The target was an acetyltransferase from Nocardia.

Target sequence: MTEIVLRYAAEEDLPELWAMLRQSASSLGAESEFTVSMRGLREGLFGQTPELSVLVAARVYEVCGMATFYPVYSTWHGRRGIHLEDLYVLPAYRRIGVGSMLVGGLAQVALDRAYTHVRWTVRGRSTGAIDFSGSLGARYVGNTDHYDLSGAELLDAAAETRPPEESR

Starting minibinder sequence: MTEEEIKELAEKDFEEALKRAKNSKSSSNVLFIIYDEPFTSKQMKLFIKFLLELLKERGLPKYYLFVMPKDERRR

Predicted starting complex, target first:
Amino acid sequence: MTEIVLRYAAEEDLPELWAMLRQSASSLGAESEFTVSMRGLREGLFGQTPELSVLVAARVYEVCGMATFYPVYSTWHGRRGIHLEDLYVLPAYRRIGVGSMLVGGLAQVALDRAYTHVRWTVRGRSTGAIDFSGSLGARYVGNTDHYDLSGAELLDAAAETRPPEESR
Amino acid sequence: MTEEEIKELAEKDFEEALKRAKNSKSSSNVLFIIYDEPFTSKQMKLFIKFLLELLKERGLPKYYLFVMPKDERRR
Repeated sequence: MTEIVLRYAAEEDLPELWAMLRQSASSLGAESEFTVSMRGLREGLFGQTPELSVLVAARVYEVCGMATFYPVYSTWHGRRGIHLEDLYVLPAYRRIGVGSMLVGGLAQVALDRAYTHVRWTVRGRSTGAIDFSGSLGARYVGNTDHYDLSGAELLDAAAETRPPEESR
Repeated sequence: MTEEEIKELAEKDFEEALKRAKNSKSSSNVLFIIYDEPFTSKQMKLFIKFLLELLKERGLPKYYLFVMPKDERRR
């Protein structure tokens, strides 16, 4: 723990980040949904217009954990925050506070940007993730249903104004 | 950039971080290290090693380091 620092990810971290994202998806039973290429990840993190940010908890020569995140804006409250997308700690570094360190790092990033919160969702009924969230003082804010418009339906919607789903 | 120059930058940025931590009076256990130099990967590793040495030498076991560029867009 004493030799672990927080920093933003660098391009040389990509192989370790990719592996961690795959392991994270696998731990959630969702490895088949993990289809991002190394090139796609590089572009999203380090391209001309980065779409995703990553903090790492790292020793000098080894990444121990990571948190992927992006900014969000609430139009109802006029407030900016951080959405935590992925949080993963290598098994060897669990239960020594690395997860709390990463979320604390996101809180510092939020404060530095004059944002007001860090938010995330818990997939399924993971009691471990719920307990971790509570241990940080995070508050359950209720359910929100998520809808996805993709594939052929996305193309249809872009070409037409009719609802794509109801008559088909 | 020489190793000695990197060590001097680490000392400078570490002292600035300590000043910010003391002035904040918060219960935070993070030292926020802000650097302005566009380090190469090798230089960054050496910078971090010097920072960790400073943390150990100062006997500050409650702190961990958060190392961040002054302009996030440069990273």

All structures and binding effects described here were computed, and none was measured.

The first mutant changed the binder's I to E at position 48, in helix 2, and M to F at position 68, in strand 2. I48 had rested on target V5, and M68 on target Y8. The pair was predicted to be deleterious, so the starting design remained the baseline. E48 formed a salt bridge with target R7, while F68 stayed on Y8. The new charge pair may have been a poor trade for hydrophobic contact with V5, though neither mutation was tested alone.

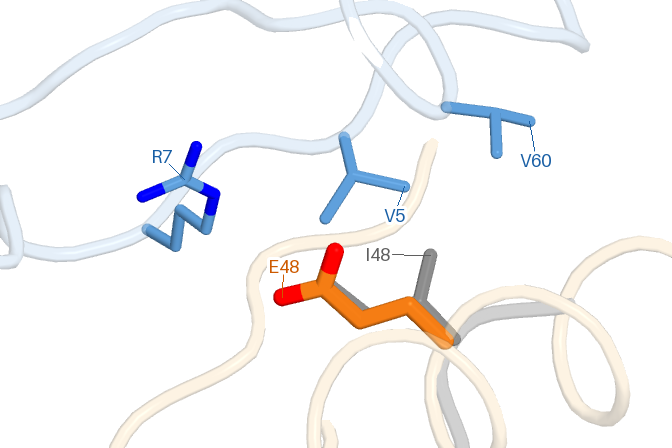
I to E at position 48 near target V5, R7 and V60, with the old side chain gray, the new one orange and target residues blue. Only one of the repeated predictions is pictured each time, with dashes for its possible hydrogen bonds; the text counts only contacts that most of the models share.

Next came L to S at position 65 and E to Q at position 72. L65 had packed against target V5 and made a backbone hydrogen bond with target L6, while E72, in a loop, had engaged target Y8 and R113. Computed binding went down. S65 kept both contacts, but Q72 left Y8 and had a hydrogen bond to R113 in place of a salt bridge. A small polar serine probably covered V5 less well than leucine.

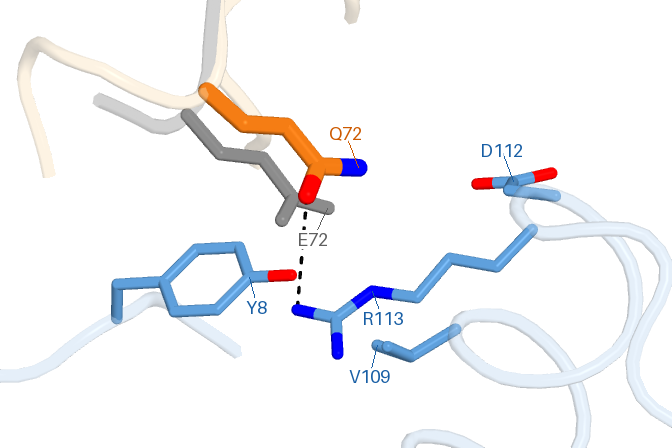
E to Q at position 72, with target Y8, V109, D112 and R113.

One mutant combined I to F at position 48, L to F at position 65, F to M at position 66 and E to D at position 72. I48 and L65 had shared target V5, F66 had sat among target L6, L55, G105, Q108 and V109, and E72 had paired with target R113. It was predicted to bind far worse. D72 kept its contacts and F48 added target R7, but M66 lost L55 and V109, and binder K45 left target V60 and Y61. Two rings crowding V5 may have shifted helix 2.

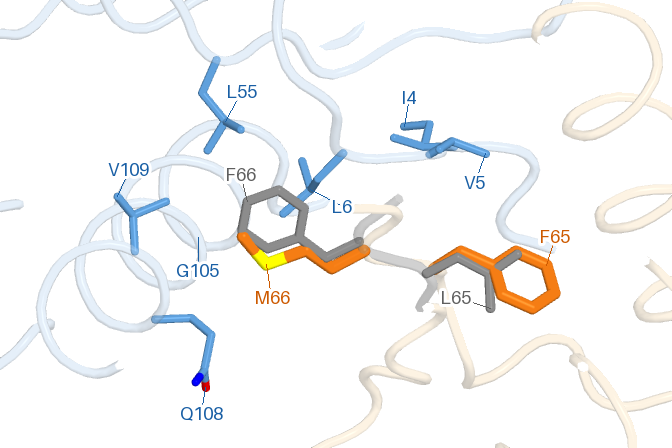
F to M at position 66 and L to F at position 65, with target V5, L6, L55 and V109.

Helix 2 received S to P at position 41 and K to R at position 45. S41 had hydrogen-bonded to target E12, and K45 had formed a salt bridge with it while lying across target V60 and Y61. The result was predicted to be neutral, and the baseline stayed. P41 packed against E12, and R45 reproduced the lysine's contacts, as might be expected of another long, positive side chain.

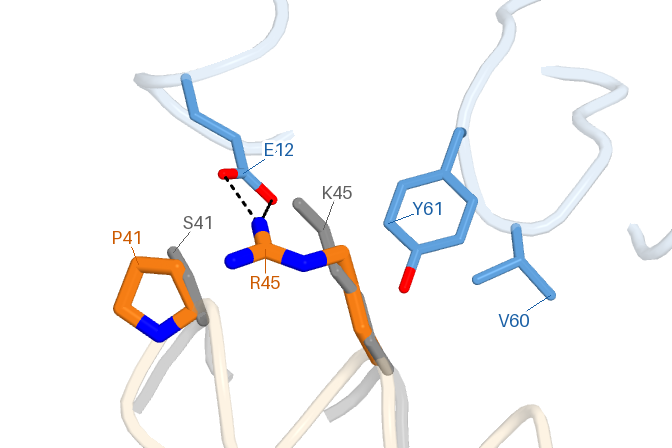
K to R at position 45 and S to P at position 41, with target E12, V60 and Y61.

V to I at position 67 was paired with R to G at position 74. V67 had made a backbone hydrogen bond with target L6, and R74 had no lasting contact. Computed binding went up, and both mutations entered the baseline. I67 kept the bond and reached target V5, while binder R73 gained a salt bridge with target D112. The extra carbon plausibly improved hydrophobic packing, although glycine may also have helped the loop settle.

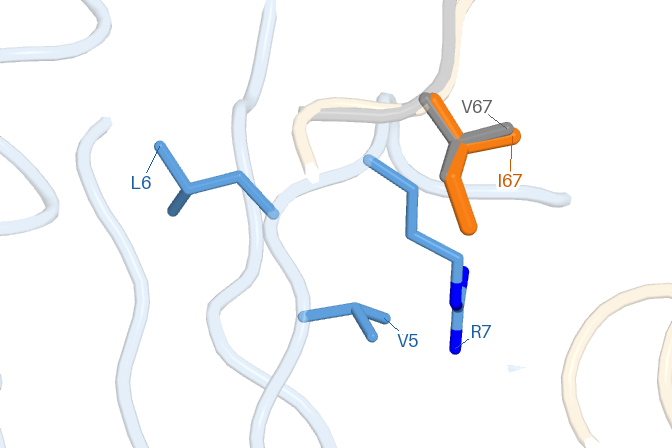
V to I at position 67, with target V5, L6 and R7.

The next mutant carried L to K at position 52 and Y to E at position 64. L52 had leaned on target E3 and V5, and Y64 on target L6 and M101. This was computed to be strongly unfavorable and was dropped. The binder could not be placed reliably, so its new contacts were unknown. Burying charges against largely hydrophobic surfaces was a likely cause.

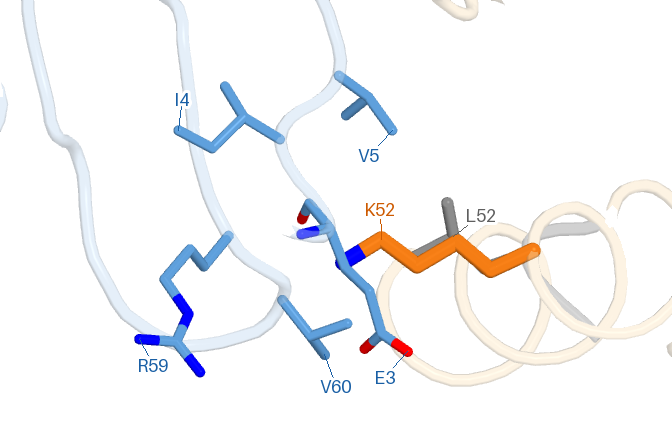
L to K at position 52, overlaid on the baseline's pose, with target E3, V5, R59 and V60.

K to L at position 45 came with L to I at position 65. In this baseline, K45 had lain on target V60 and Y61, and L65 on target V5. Computed binding went down sharply. L45 reached only V60, and binder R73 lost its salt bridge with target D112, although I65 kept the leucine's contacts. Removing a positive charge near target E12, or branching the side chain close to the paired backbones, could have been responsible.

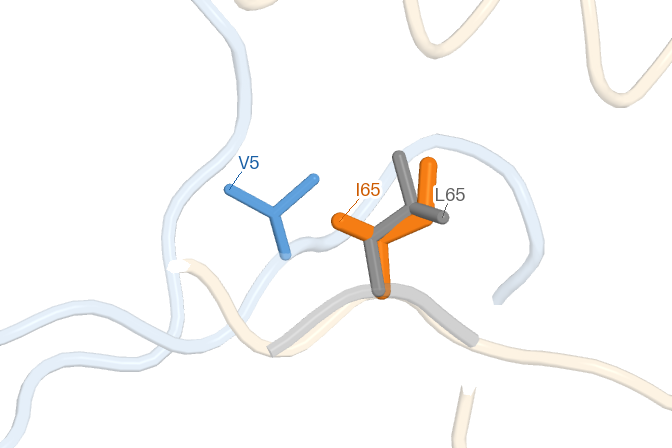
L to I at position 65, with target V5.

Another mutant had Y to F at position 64 and E to K at position 72. Y64 had covered target L6 and M101, while E72 had touched target Y8 and paired with target R113. The mutations were predicted to be neutral and were not kept. F64 held the same contacts, and K72 stayed on Y8 without the salt bridge. This suggested that neither the tyrosine hydroxyl nor that charge pair was essential.

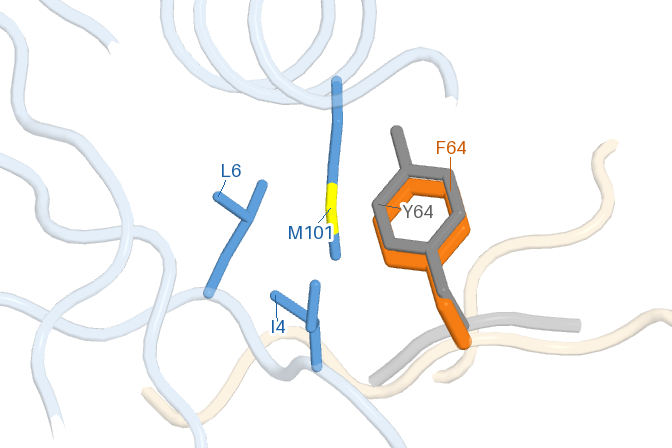
Y to F at position 64, with target I4, L6 and M101.

L to F at position 65, F to V at position 66, E to F at position 72 and R to G at position 73 were then made together. On the target, L65 had touched V5, F66 the patch around L55, E72 both Y8 and R113, and R73 the acidic D112. The combination was predicted to be highly deleterious. No dependable bound arrangement emerged. Valine may have been too short for the patch, or phenylalanine too bulky beside V5, but the loop mutations could also have contributed.

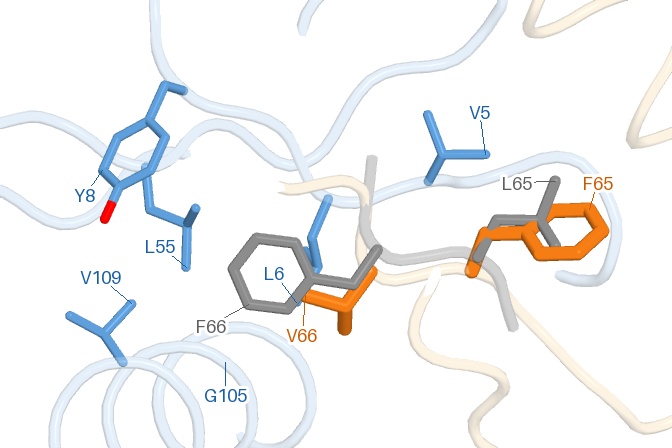
F to V at position 66 and L to F at position 65, with target V5, L6, Y8 and L55.

A further mutant joined F to Y at position 32, L to A at position 65, M to F at position 68 and R to E at position 75. F32, in strand 1, had met target Q108, L65 target V5 and M68 target Y8, while R75 had only grazed target D112, R113 and Y115. It was predicted to bind much worse. Y32 added a hydrogen bond to Q108, but A65 lost V5, F68 left Y8 and E75 had no persistent partner. The lost hydrophobic packing probably outweighed the new bond.

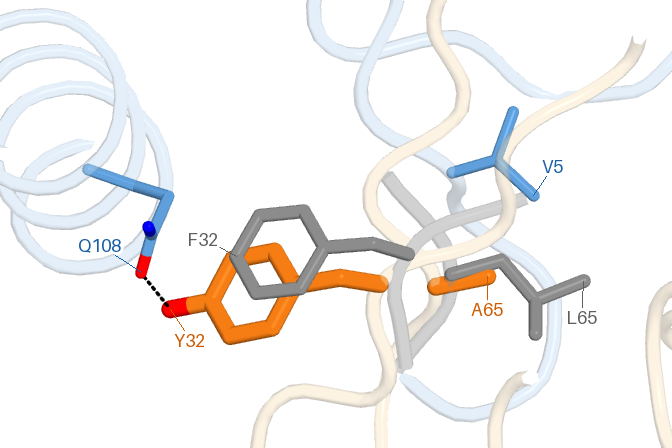
L to A at position 65 and F to Y at position 32, with target V5 and Q108.

The following set was Y to F at position 64, F to V at position 66, P to K at position 69 and E to D at position 72. Y64 had lain on target L6 and M101, F66 had filled the patch around target L55, P69 had brushed target Y8, and E72 had contacted target Y8 and R113. The set was computed to be very unfavorable, and no trustworthy complex was obtained. Both mutants with valine at position 66 ended this way, which cast suspicion on that short, branched residue without isolating it.

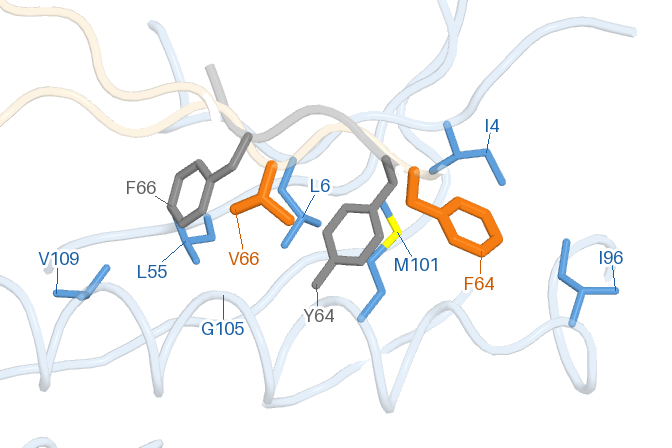
F to V at position 66 and Y to F at position 64, with target L6, L55, M101 and V109.

E to K at position 3, F to V at position 32, Y to T at position 64 and R to Y at position 73 came next. Binder E3 had no stable contact, F32 had touched target Q108, Y64 target L6 and M101, and R73 target D112. This mutant was predicted to bind better and became the baseline. V32, T64 and Y73 kept those partners, though the salt bridge to D112 was gone, and binder F66 added target R7 and Q108. Smaller neighbors may have let F66 seat more closely.

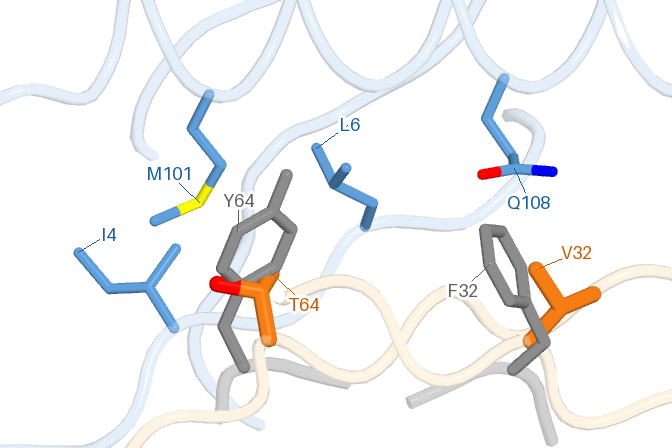
Y to T at position 64 and F to V at position 32, with target I4, L6, M101 and Q108.

S to N at position 41 was tried with I to S at position 67. S41 had hydrogen-bonded to target E12, and I67 had packed against target V5. Computed binding went down, leaving the baseline in place. N41 still bonded to E12, and S67 kept its backbone bond to target L6 but lost V5. Polar contacts gained elsewhere apparently did not make up for the missing hydrophobic side chain.

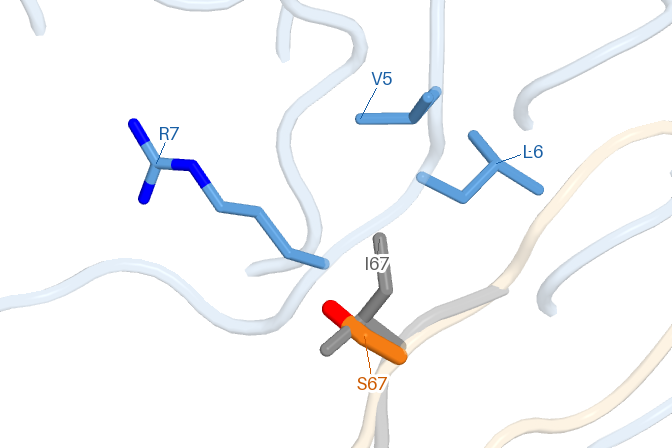
I to S at position 67, with target V5, L6 and R7.

Another pair was V to I at position 30 and P to E at position 61. V30, in strand 1, had only skimmed target Q108, and the loop residue P61 had no regular partner. The mutations were predicted to be beneficial, and both joined the baseline. I30 packed against target G104 and Q108, E61 reached target T2, and binder K45 regained its salt bridge with target E12. Either mutation could have helped by widening the interface.

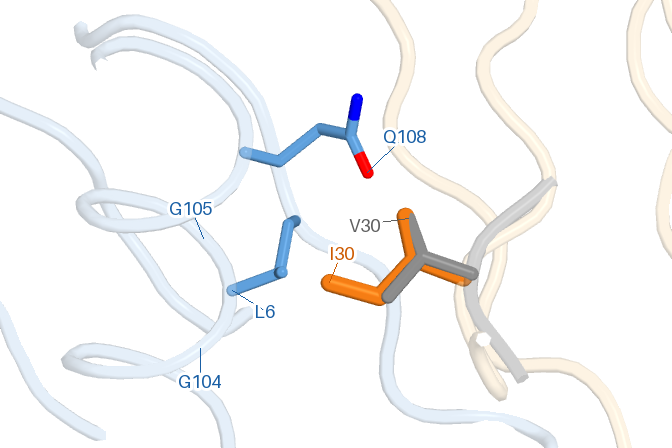
V to I at position 30, with target L6, G104, G105 and Q108.

That baseline received I to L at position 30, F to Y at position 66, E to D at position 72 and R to Q at position 75. I30 had touched target G104 and Q108, F66 had occupied the patch around target L55, and E72 had paired with target R113, which R75 just brushed. The mutant was predicted to be strongly deleterious. L30 lost G104, Y66 retained only target L6, L55 and Q108, and neither D72 nor Q75 held R113. A hydroxyl in the mostly nonpolar patch was one plausible cost.

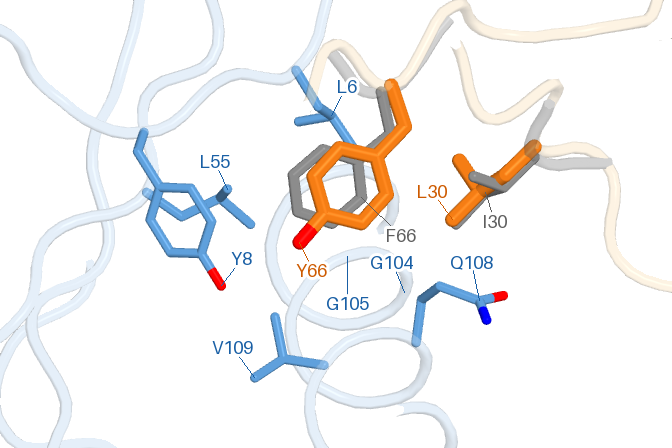
F to Y at position 66 and I to L at position 30, with target L6, L55, G104 and Q108.

S to K at position 27 accompanied F to L at position 66. S27 had no sustained contact, whereas F66 had touched target L6, R7, Y8, L55, G105, Q108 and V109. Computed binding was about unchanged, and the baseline was retained. K27 stayed free, L66 kept only L6, L55 and Q108, and binder S28 and M68 picked up target Q108 and Y8, respectively. Leucine seemed to cover the essential part of the patch. Tyrosine had touched the same residues, so those contacts alone did not explain the different outcomes.

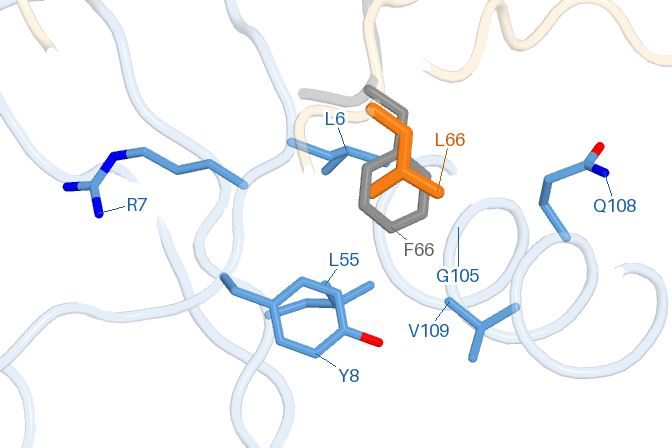
F to L at position 66, with target L6, Y8, L55, Q108 and V109.

The best design was the baseline reached with I30 and E61, which also carried K3, V32, T64, I67, Y73 and G74. It was predicted to bind far better than the starting design, with a confidently modelled interface.

Final sequence: MTKEEIKELAEKDFEEALKRAKNSKSSSNILVIIYDEPFTSKQMKLFIKFLLELLKERGLEKYTLFIMPKDEYGR

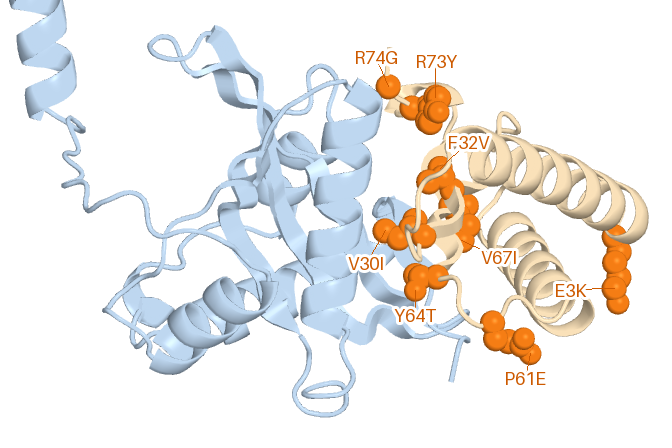
The final complex, with the target pale blue, the binder pale orange and side chains that differ from the start as orange spheres.

Overall, the predictions favored a binder whose strand 2 paired with the backbone of target L6 through positions 65 and 67. Leucine at 65 and isoleucine at 67 covered target V5, together with I48 and L52 from helix 2. On the strand's other face, position 66 suited a sizeable nonpolar residue, phenylalanine or leucine, against target L6, L55 and Q108. Around this core, the favored combinations placed isoleucine at 30 and valine at 32 near target Q108, threonine at 64 near target M101, and glutamate at 61 near target T2. Lysine or arginine at 45 complemented target E12, whereas the salt bridges from positions 72 and 73 appeared dispensable.

The predictions disfavored mutants that replaced L65, put valine, tyrosine or methionine at 66 or serine at 67, or introduced charges at 48, 52 or 64. Because every mutant carried several mutations, these preferences for individual positions remained inferences.